Designing an antibody Fv against a HicA family toxin

The starting design is an antibody Fv whose heavy and light chains sit together across the loops and helices of the target, a HicA family addiction module toxin from an Actinomycetes bacterium. All structures here are predicted, and every change in binding is a computer model's assessment of them, not a measurement.

Target sequence: MVDPRFPSMKAKQLRRVIDRLGYVRARKGSGSHQTLKAPGRPTIVWAHHDGATLAPGLVHAVLCKQIGLDVEEALALLSKKGR

Starting design: VH: DVQLQESGPSLVKPSQTLSLTCSVTGDSVTSNFWSWIRKFPGNRLEYMGFVNPSGNADYNPSLKSRISITRDTSKNQYYLDLNSVTTEDTATYYCANNALRYWGQGTLVTVSA VL: DIVLTQSPATLSVTPGNSVSLSCRASQSSTSLPHWYQQKSHESPRLLIKYTFMRHSGIPSRFSGSGSGTDFTLSINSVETEDFGMYFCQQNYPLTMTFGGGTKLEIK

This is the structural model for those sequences.
Amino acid sequence: MVDPRFPSMKAKQLRRVIDRLGYVRARKGSGSHQTLKAPGRPTIVWAHHDGATLAPGLVHAVLCKQIGLDVEEALALLSKKGR
Amino acid sequence: DVQLQESGPSLVKPSQTLSLTCSVTGDSVTSNFWSWIRKFPGNRLEYMGFVNPSGNADYNPSLKSRISITRDTSKNQYYLDLNSVTTEDTATYYCANNALRYWGQGTLVTVSA
Amino acid sequence: DIVLTQSPATLSVTPGNSVSLSCRASQSSTSLPHWYQQKSHESPRLLIKYTFMRHSGIPSRFSGSGSGTDFTLSINSVETEDFGMYFCQQNYPLTMTFGGGTKLEIK
């Protein structure tokens, strides 16, 4: 069971959070898989269709396991603080 | 509790290589991202680059031709080598980790003939 | 590259009064900037993450706001320990960029 505070969301929504962390698309020849880089953060491969619904466990795994955010940091970023 | 400490020479001659060590305690150099940042006279900060848990590094493009960041997992240290220094490389050098959450105390390196 | 321009370069304030420090990015980015404090003879200290989020242990008198290219650090009721340098920082496009800093000093 994943932390119940993590929501499901569309891939497009999670991608916006990833972008806020400073990730940018590295130049590549393929458009179907995107390599995303940010200084001081792990490189990630993004291949999710914008409309795909991502389960809470995947959202948590991407932000906290793959990228390495603290849970509280991840949850704060998932909330709508940008007003 | 993570602690970082910079060490190395305080004076380097122009055209030489500046070499610094960051000693890490309270965490492993294989479990995080480890960065170098420098502060020039006049308080300008510059990010230099990092080494990742797998030992791969990525660098500020402005330094890419002169910089190397490496690590030694057995000593739990990571290193900065900056080649072909000039007086414009005079700065306080900091090691830092985890999106710049933990910082070393900094070491001043003067580049002078 | 993004250039972060901080203003004013120096801000004089009487303790107890409130201040706002400005950070302006040369172009819009989706990356959310951070704020650091550096007091004399100390290492930088993370204050605010992702424009809005106070780092653990940072007093509630510090807050951040902004969007697009304009970002602000606010300090309500400045205390004597708050004097020092303040830097904004943003990740984009593949590096970390720091602003030139604002010195907060006693009036």

Residues are numbered sequentially along each chain, not by an antibody scheme. The target loop from P39 to P42 lies against heavy-chain F33 and F50 and light-chain N91 and M96. Light-chain Y50 rests on target L21, E73 and L77 and hydrogen-bonds to R41 and E73, while heavy-chain R101 forms salt bridges with target D70 and E73. Light-chain L94 covers target V24 and K37, and light-chain T30 and L32 hydrogen-bond to the target backbone at D19 and R20. Each variant is compared with the parent sequence, meaning the best design up to that point.

1. With light-chain P93->S and L94->G, predicted binding is greatly reduced. In the parent, P93 only grazes target G22 and V24, but L94 lies against V24 and K37. The variant cannot be placed reliably on the target. Losing the leucine's nonpolar surface while loosening the loop is a plausible cause.

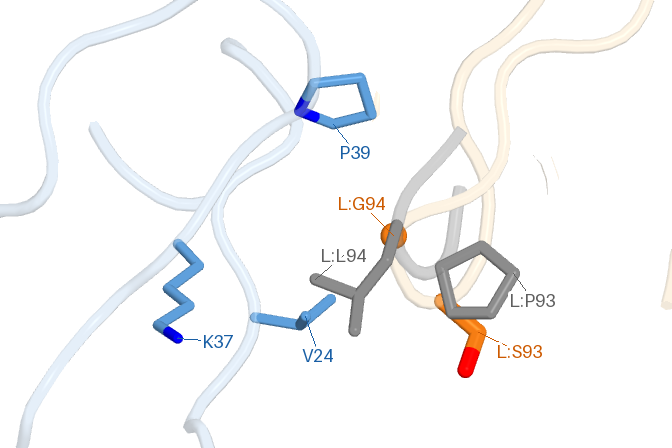
Light-chain P93->S and L94->G near target V24, K37 and P39, with old side chains in gray, new ones in orange and target residues in blue. In every panel, a dashed line is a polar contact in that particular model; a bond that most other predictions lack is treated as absent in the text.

2. Heavy-chain F33->N with light-chain K49->N and N91->M comes out behind in the prediction. Heavy-chain N33 hydrogen-bonds to the backbone of target G40 and R41 but gives up the phenylalanine's contact with P42. Light-chain position 49 still brushes target E73, and position 91 still meets P39. The new hydrogen bonds evidently do not cover the cost, whose source is unclear.

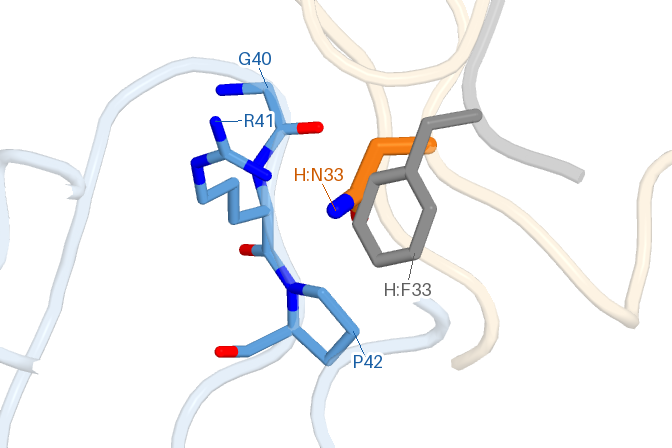
Heavy-chain F33->N beside target G40, R41 and P42.

3. Heavy-chain R101->Y and light-chain Y50->K send computed binding sharply down, and no dependable binding geometry emerges. The substitutions remove both the arginine that pairs with target D70 and E73 and the tyrosine that spans L21, R41, E73 and L77. Either loss could be responsible.

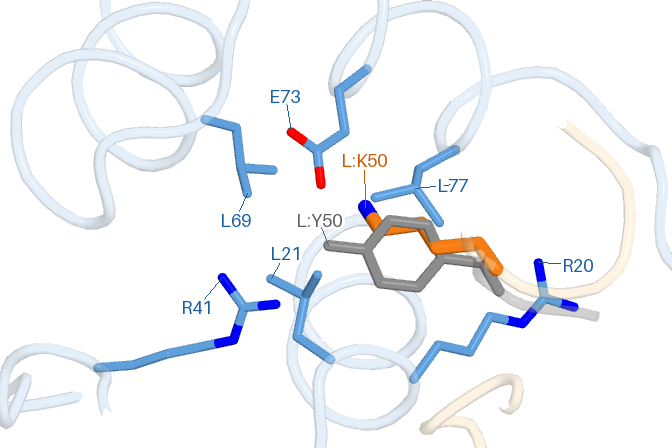
Light-chain Y50->K, overlaid on the parent's pose, among target L21, R41, E73 and L77.

4. With heavy-chain F50->S and N52->D, predicted binding is improved. The contacts do not explain why: the phenylalanine lies on target P39 and G40, the serine hardly reaches G40, and position 52 has no consistent partner before or after. Both substitutions enter the parent sequence.

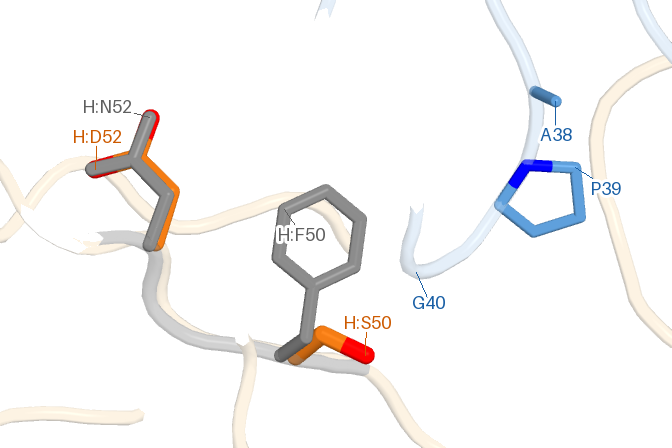
Heavy-chain F50->S and N52->D near target A38, P39 and G40.

5. Heavy-chain F33->N and N56->S with light-chain M53->L leave predicted binding essentially unchanged. Here heavy-chain N33 keeps contact with target G40, R41 and P42 and hydrogen-bonds to the R41 backbone, suggesting that an aromatic ring is dispensable. Position 56 stays out of steady contact. Light-chain L53 keeps target E73 and A76 but loses L77, while light-chain K49 settles against E73. The parent sequence is retained.

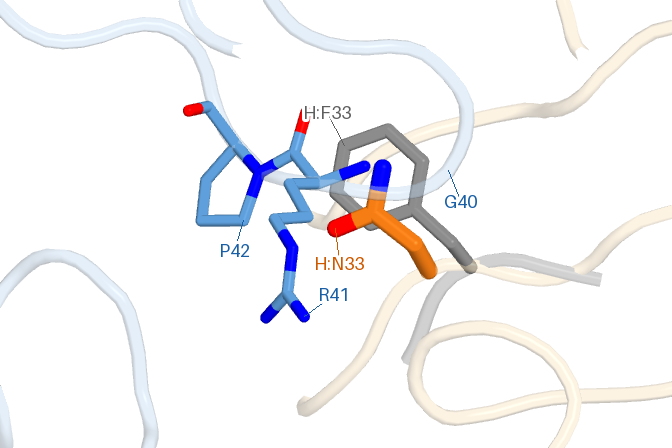
Heavy-chain F33->N with target G40, R41 and P42.

6. Under light-chain Y92->D and L94->F, the modelled interface deteriorates. Both original residues cover target V24, and the leucine also meets K37, whereas their replacements only skim P39. Light-chain N91 gains a hydrogen bond to the backbone of target L21, but uncovering the nonpolar V24 probably costs more.

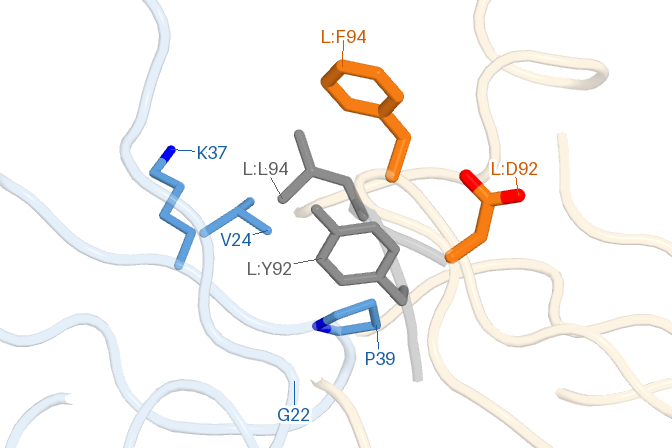
Light-chain Y92->D and L94->F near target G22, V24, K37 and P39.

7. Light-chain S31->R, Y50->D and N91->W come out far behind in the prediction, with no reliable placement on the target. In the parent, S31 lightly borders target D19 to G22 and N91 meets P39, so much larger residues may crowd these sites. Aspartate at position 50 would also replace a well-seated ring with a negative charge near target E73.

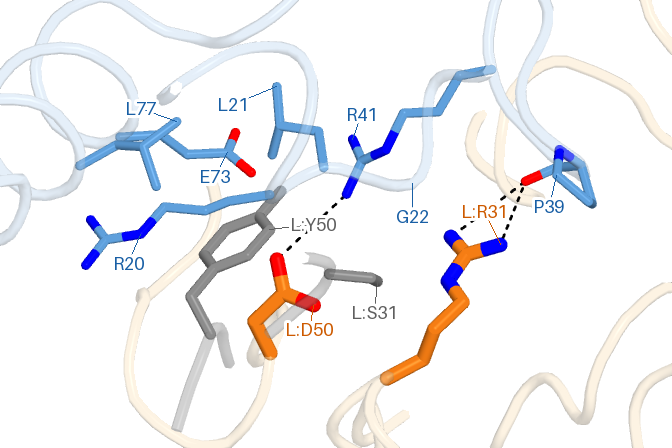
Light-chain Y50->D and S31->R among target R20, L21, G22, R41, E73 and L77.

8. Computed binding goes down steeply with light-chain Y50->R and L94->F, and the variant has no trustworthy bound position. Arginine might seem a good partner for target E73, but it is unlikely to reproduce the tyrosine's fit against L21 and L77. The leucine that covers target V24 and K37 is also gone, so the cause may be shared.

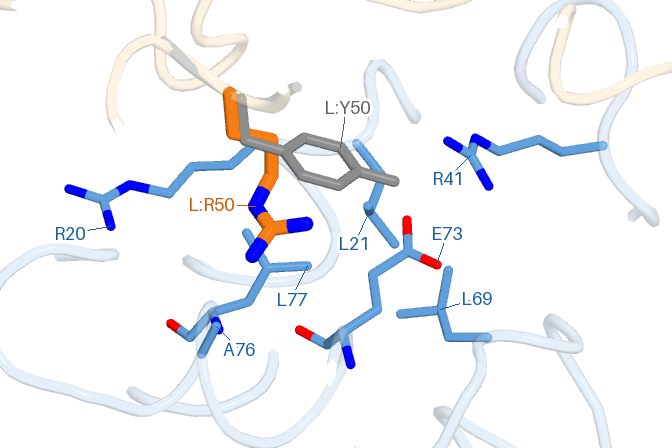
Light-chain Y50->R, overlaid on the parent's pose, among target L21, R41, E73, A76 and L77.

9. Heavy-chain R101->K with light-chain L94->I and M96->V reduces predicted binding. The lysine bridges only to target D70, where arginine's broader charged group also reaches E73. Light-chain I94 leaves target V24 and K37 and just brushes P39, which V96 still contacts. Elsewhere, light-chain N91 gains hydrogen bonds to the backbone of target L21 and P39, light-chain Y92 gains target G22, and light-chain F52 loses target G82. The losses appear to outweigh the gains.

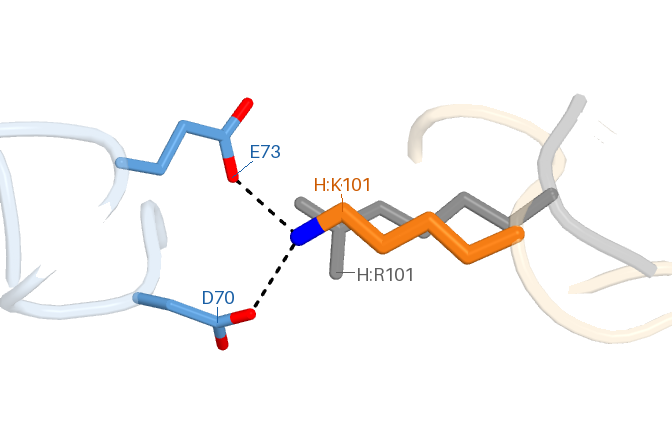
Heavy-chain R101->K beside target D70 and E73.

10. With heavy-chain A99->P and light-chain P93->G, the modelled interface improves. The alanine scarcely reaches target G40 and R41, while the proline sits against both and may also stiffen its own loop. Light-chain position 93 remains marginal. Heavy-chain D58 gains a salt bridge to target K37, and light-chain Y92 releases target V24. Credit belongs to the pair, and both substitutions are carried forward.

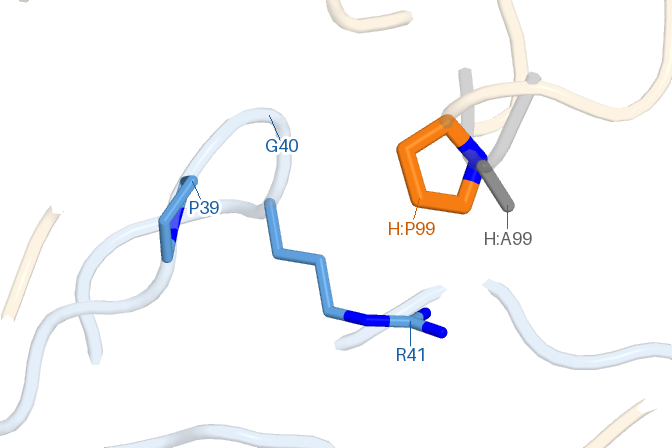
Heavy-chain A99->P beside target P39, G40 and R41.

11. Heavy-chain F33->P, S50->F and D58->E come out ahead in the prediction. P33 preserves the contacts with target G40, R41 and P42, and E58 preserves the salt bridge to K37. The restored F50 covers target A38, P39 and G40, where serine only grazes G40. Since variant 4 improves while removing this ring, its value may depend on neighbors such as the smaller residue now at position 33. This variant becomes the parent sequence.

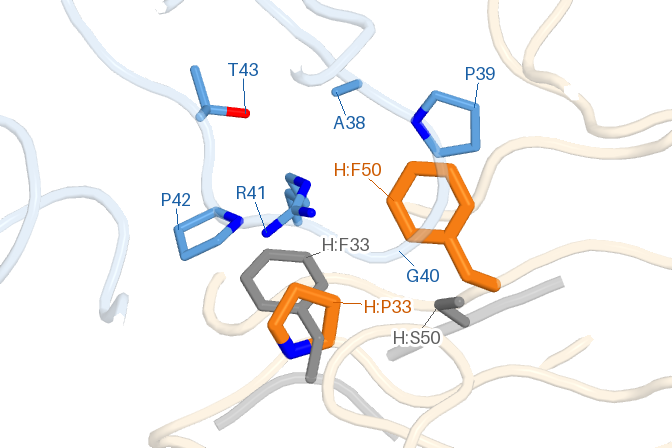
Heavy-chain F33->P and S50->F along target A38 to T43.

12. Predicted binding is greatly reduced by heavy-chain E58->S and P99->S with light-chain Y50->I. Heavy-chain S58 loses the salt bridge to target K37, and S99 trades packing against G40 and R41 for a hydrogen bond to R41. Light-chain I50 touches target A76 and L77 but leaves L21 and has no hydroxyl for R41 and E73. Other contacts shift too, and a new salt bridge from light-chain K49 to target D70 does not compensate.

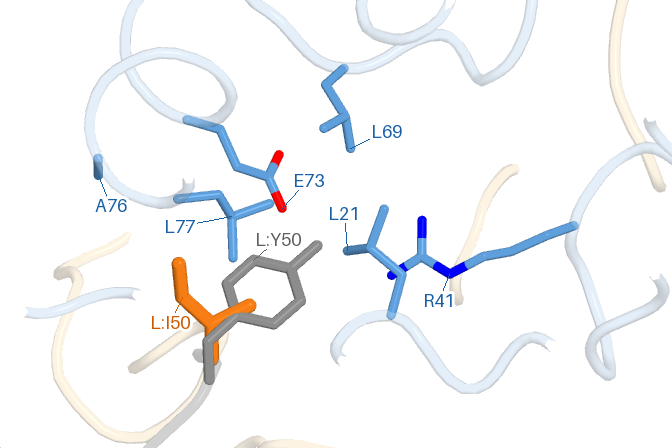
Light-chain Y50->I among target L21, R41, E73, A76 and L77.

13. After heavy-chain P33->G and D52->E, computed binding is about the same. Glycine gives up most of the proline's contact with target G40 to P42. Whereas D52 barely reaches target T43, the longer glutamate hydrogen-bonds to its side chain and backbone and forms a salt bridge with K37. Heavy-chain P53 also picks up target P42. Gains and losses may cancel, and the parent sequence stands.

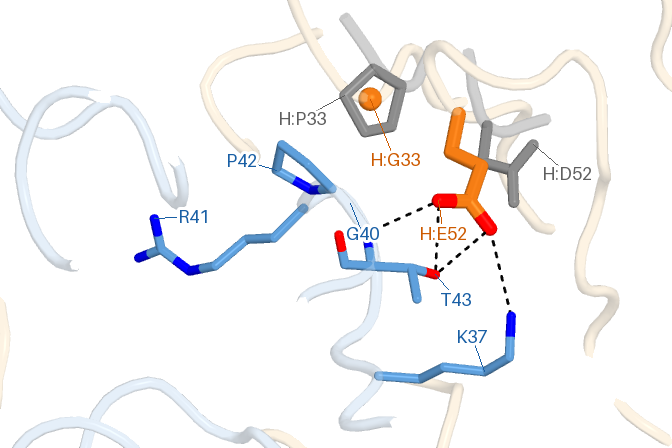
Heavy-chain P33->G and D52->E near target K37 and G40 to T43.

14. Heavy-chain F50->L and P99->I bring computed binding down. Packing against target A38 to G40 dwindles to a light touch at position 50, as does packing against G40 and R41 at position 99. Heavy-chain P33 loses target R41 and P42, and heavy-chain Y47 loses target P39, although heavy-chain N98 gains a hydrogen bond to the target G40 backbone. Both replacements are hydrophobic, which suggests that shape matters here.

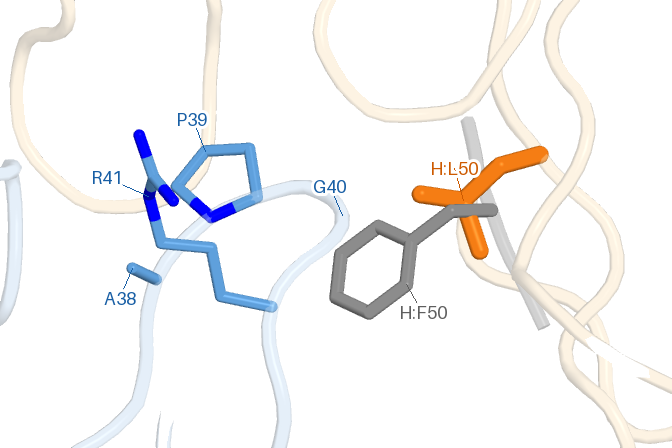
Heavy-chain F50->L beside target A38 to R41.

15. The variant with heavy-chain P99->G and light-chain N91->P falls behind in the prediction. Glycine makes a backbone hydrogen bond with target G40 but has no ring to lay against G40 and R41. Light-chain P91 keeps target P39 yet loses the asparagine's contact with G22 and its hydrogen bond to the L21 backbone. Either change could account for the decline.

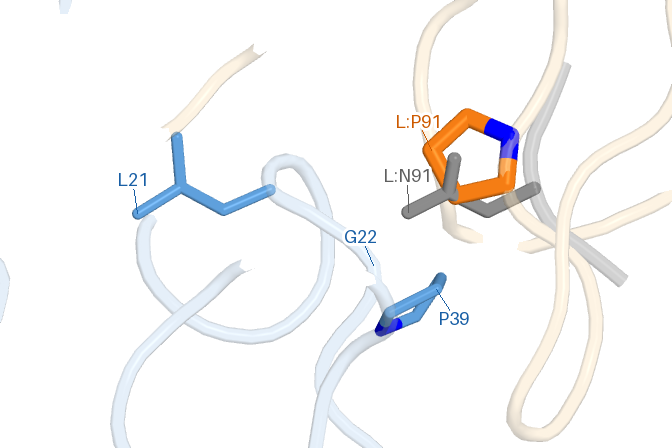
Light-chain N91->P near target L21, G22 and P39.

16. With heavy-chain F50->V and light-chain F52->Q, the modelled interface deteriorates severely. The short valine only brushes target G40 instead of covering A38 to G40. Heavy-chain P99 also loses target G40, light-chain T30 loses target D19, and light-chain N91 loses its hydrogen bond to target L21. Light-chain position 52 is peripheral before and after, so the valine is the likelier cause, though it is not tested alone.

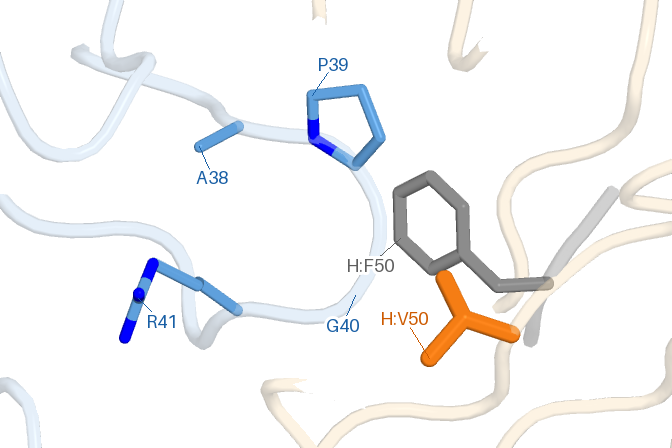
Heavy-chain F50->V beside target A38 to R41.

17. For heavy-chain F50->W and D52->L with light-chain G93->L, predicted binding is reduced. Tryptophan still covers target A38 to G40, and both leucines make only glancing contacts, like the residues they replace. However, heavy-chain Y47 loses target P39, and heavy-chain P99 loses target G40 and R41. The added bulk may hold the target loop away from these partners.

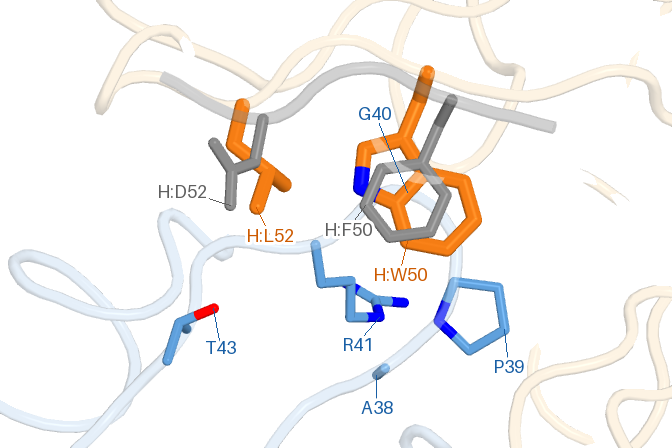
Heavy-chain F50->W and D52->L near target A38 to R41 and T43.

The best design is variant 11, which has a confidently modelled interface and comes out far ahead of the start in the prediction. It carries heavy-chain F33->P, N52->D, D58->E and A99->P and light-chain P93->G, with heavy-chain position 50 back at phenylalanine.

Final design: VH: DVQLQESGPSLVKPSQTLSLTCSVTGDSVTSNPWSWIRKFPGNRLEYMGFVDPSGNAEYNPSLKSRISITRDTSKNQYYLDLNSVTTEDTATYYCANNPLRYWGQGTLVTVSA VL: DIVLTQSPATLSVTPGNSVSLSCRASQSSTSLPHWYQQKSHESPRLLIKYTFMRHSGIPSRFSGSGSGTDFTLSINSVETEDFGMYFCQQNYGLTMTFGGGTKLEIK

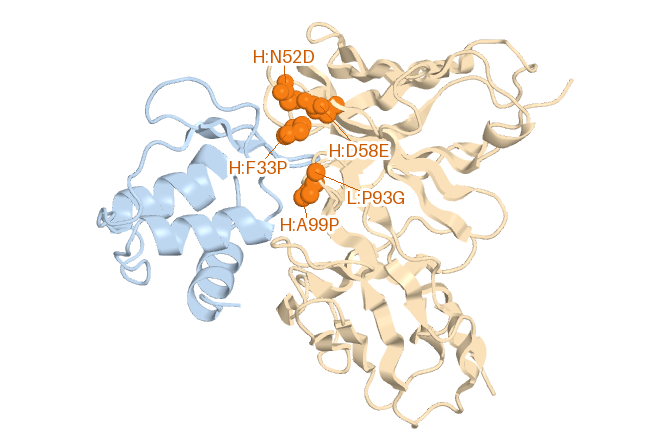
The whole final complex, with the target in pale blue, the binder in pale orange and side chains that differ from the start as orange spheres.

The predictions favor a close fit around the target loop from A38 to P42, although every preference is inferred from substitutions made in groups. Prolines at heavy-chain positions 33 and 99 and phenylalanine at 50 supply this fit. With both prolines in the parent, variants carrying leucine, valine or tryptophan at 50 fall behind, though serine does well in an earlier setting. Position 33 appears more tolerant than 99.

On the target helices, the predictions favor light-chain Y50, with a ring for target L21 and L77 and hydrogen bonds to R41 and E73. Every variant replacing it, whether with a charged or an aliphatic residue, comes out far behind. They also favor heavy-chain R101 facing target D70, an acidic residue at heavy-chain 58 facing target K37, light-chain N91 bonding to the target L21 backbone, and light-chain L94 over target V24 and K37. The changes to avoid are those that surrender this fitted packing, even when they add a hydrogen bond or keep the side chain hydrophobic.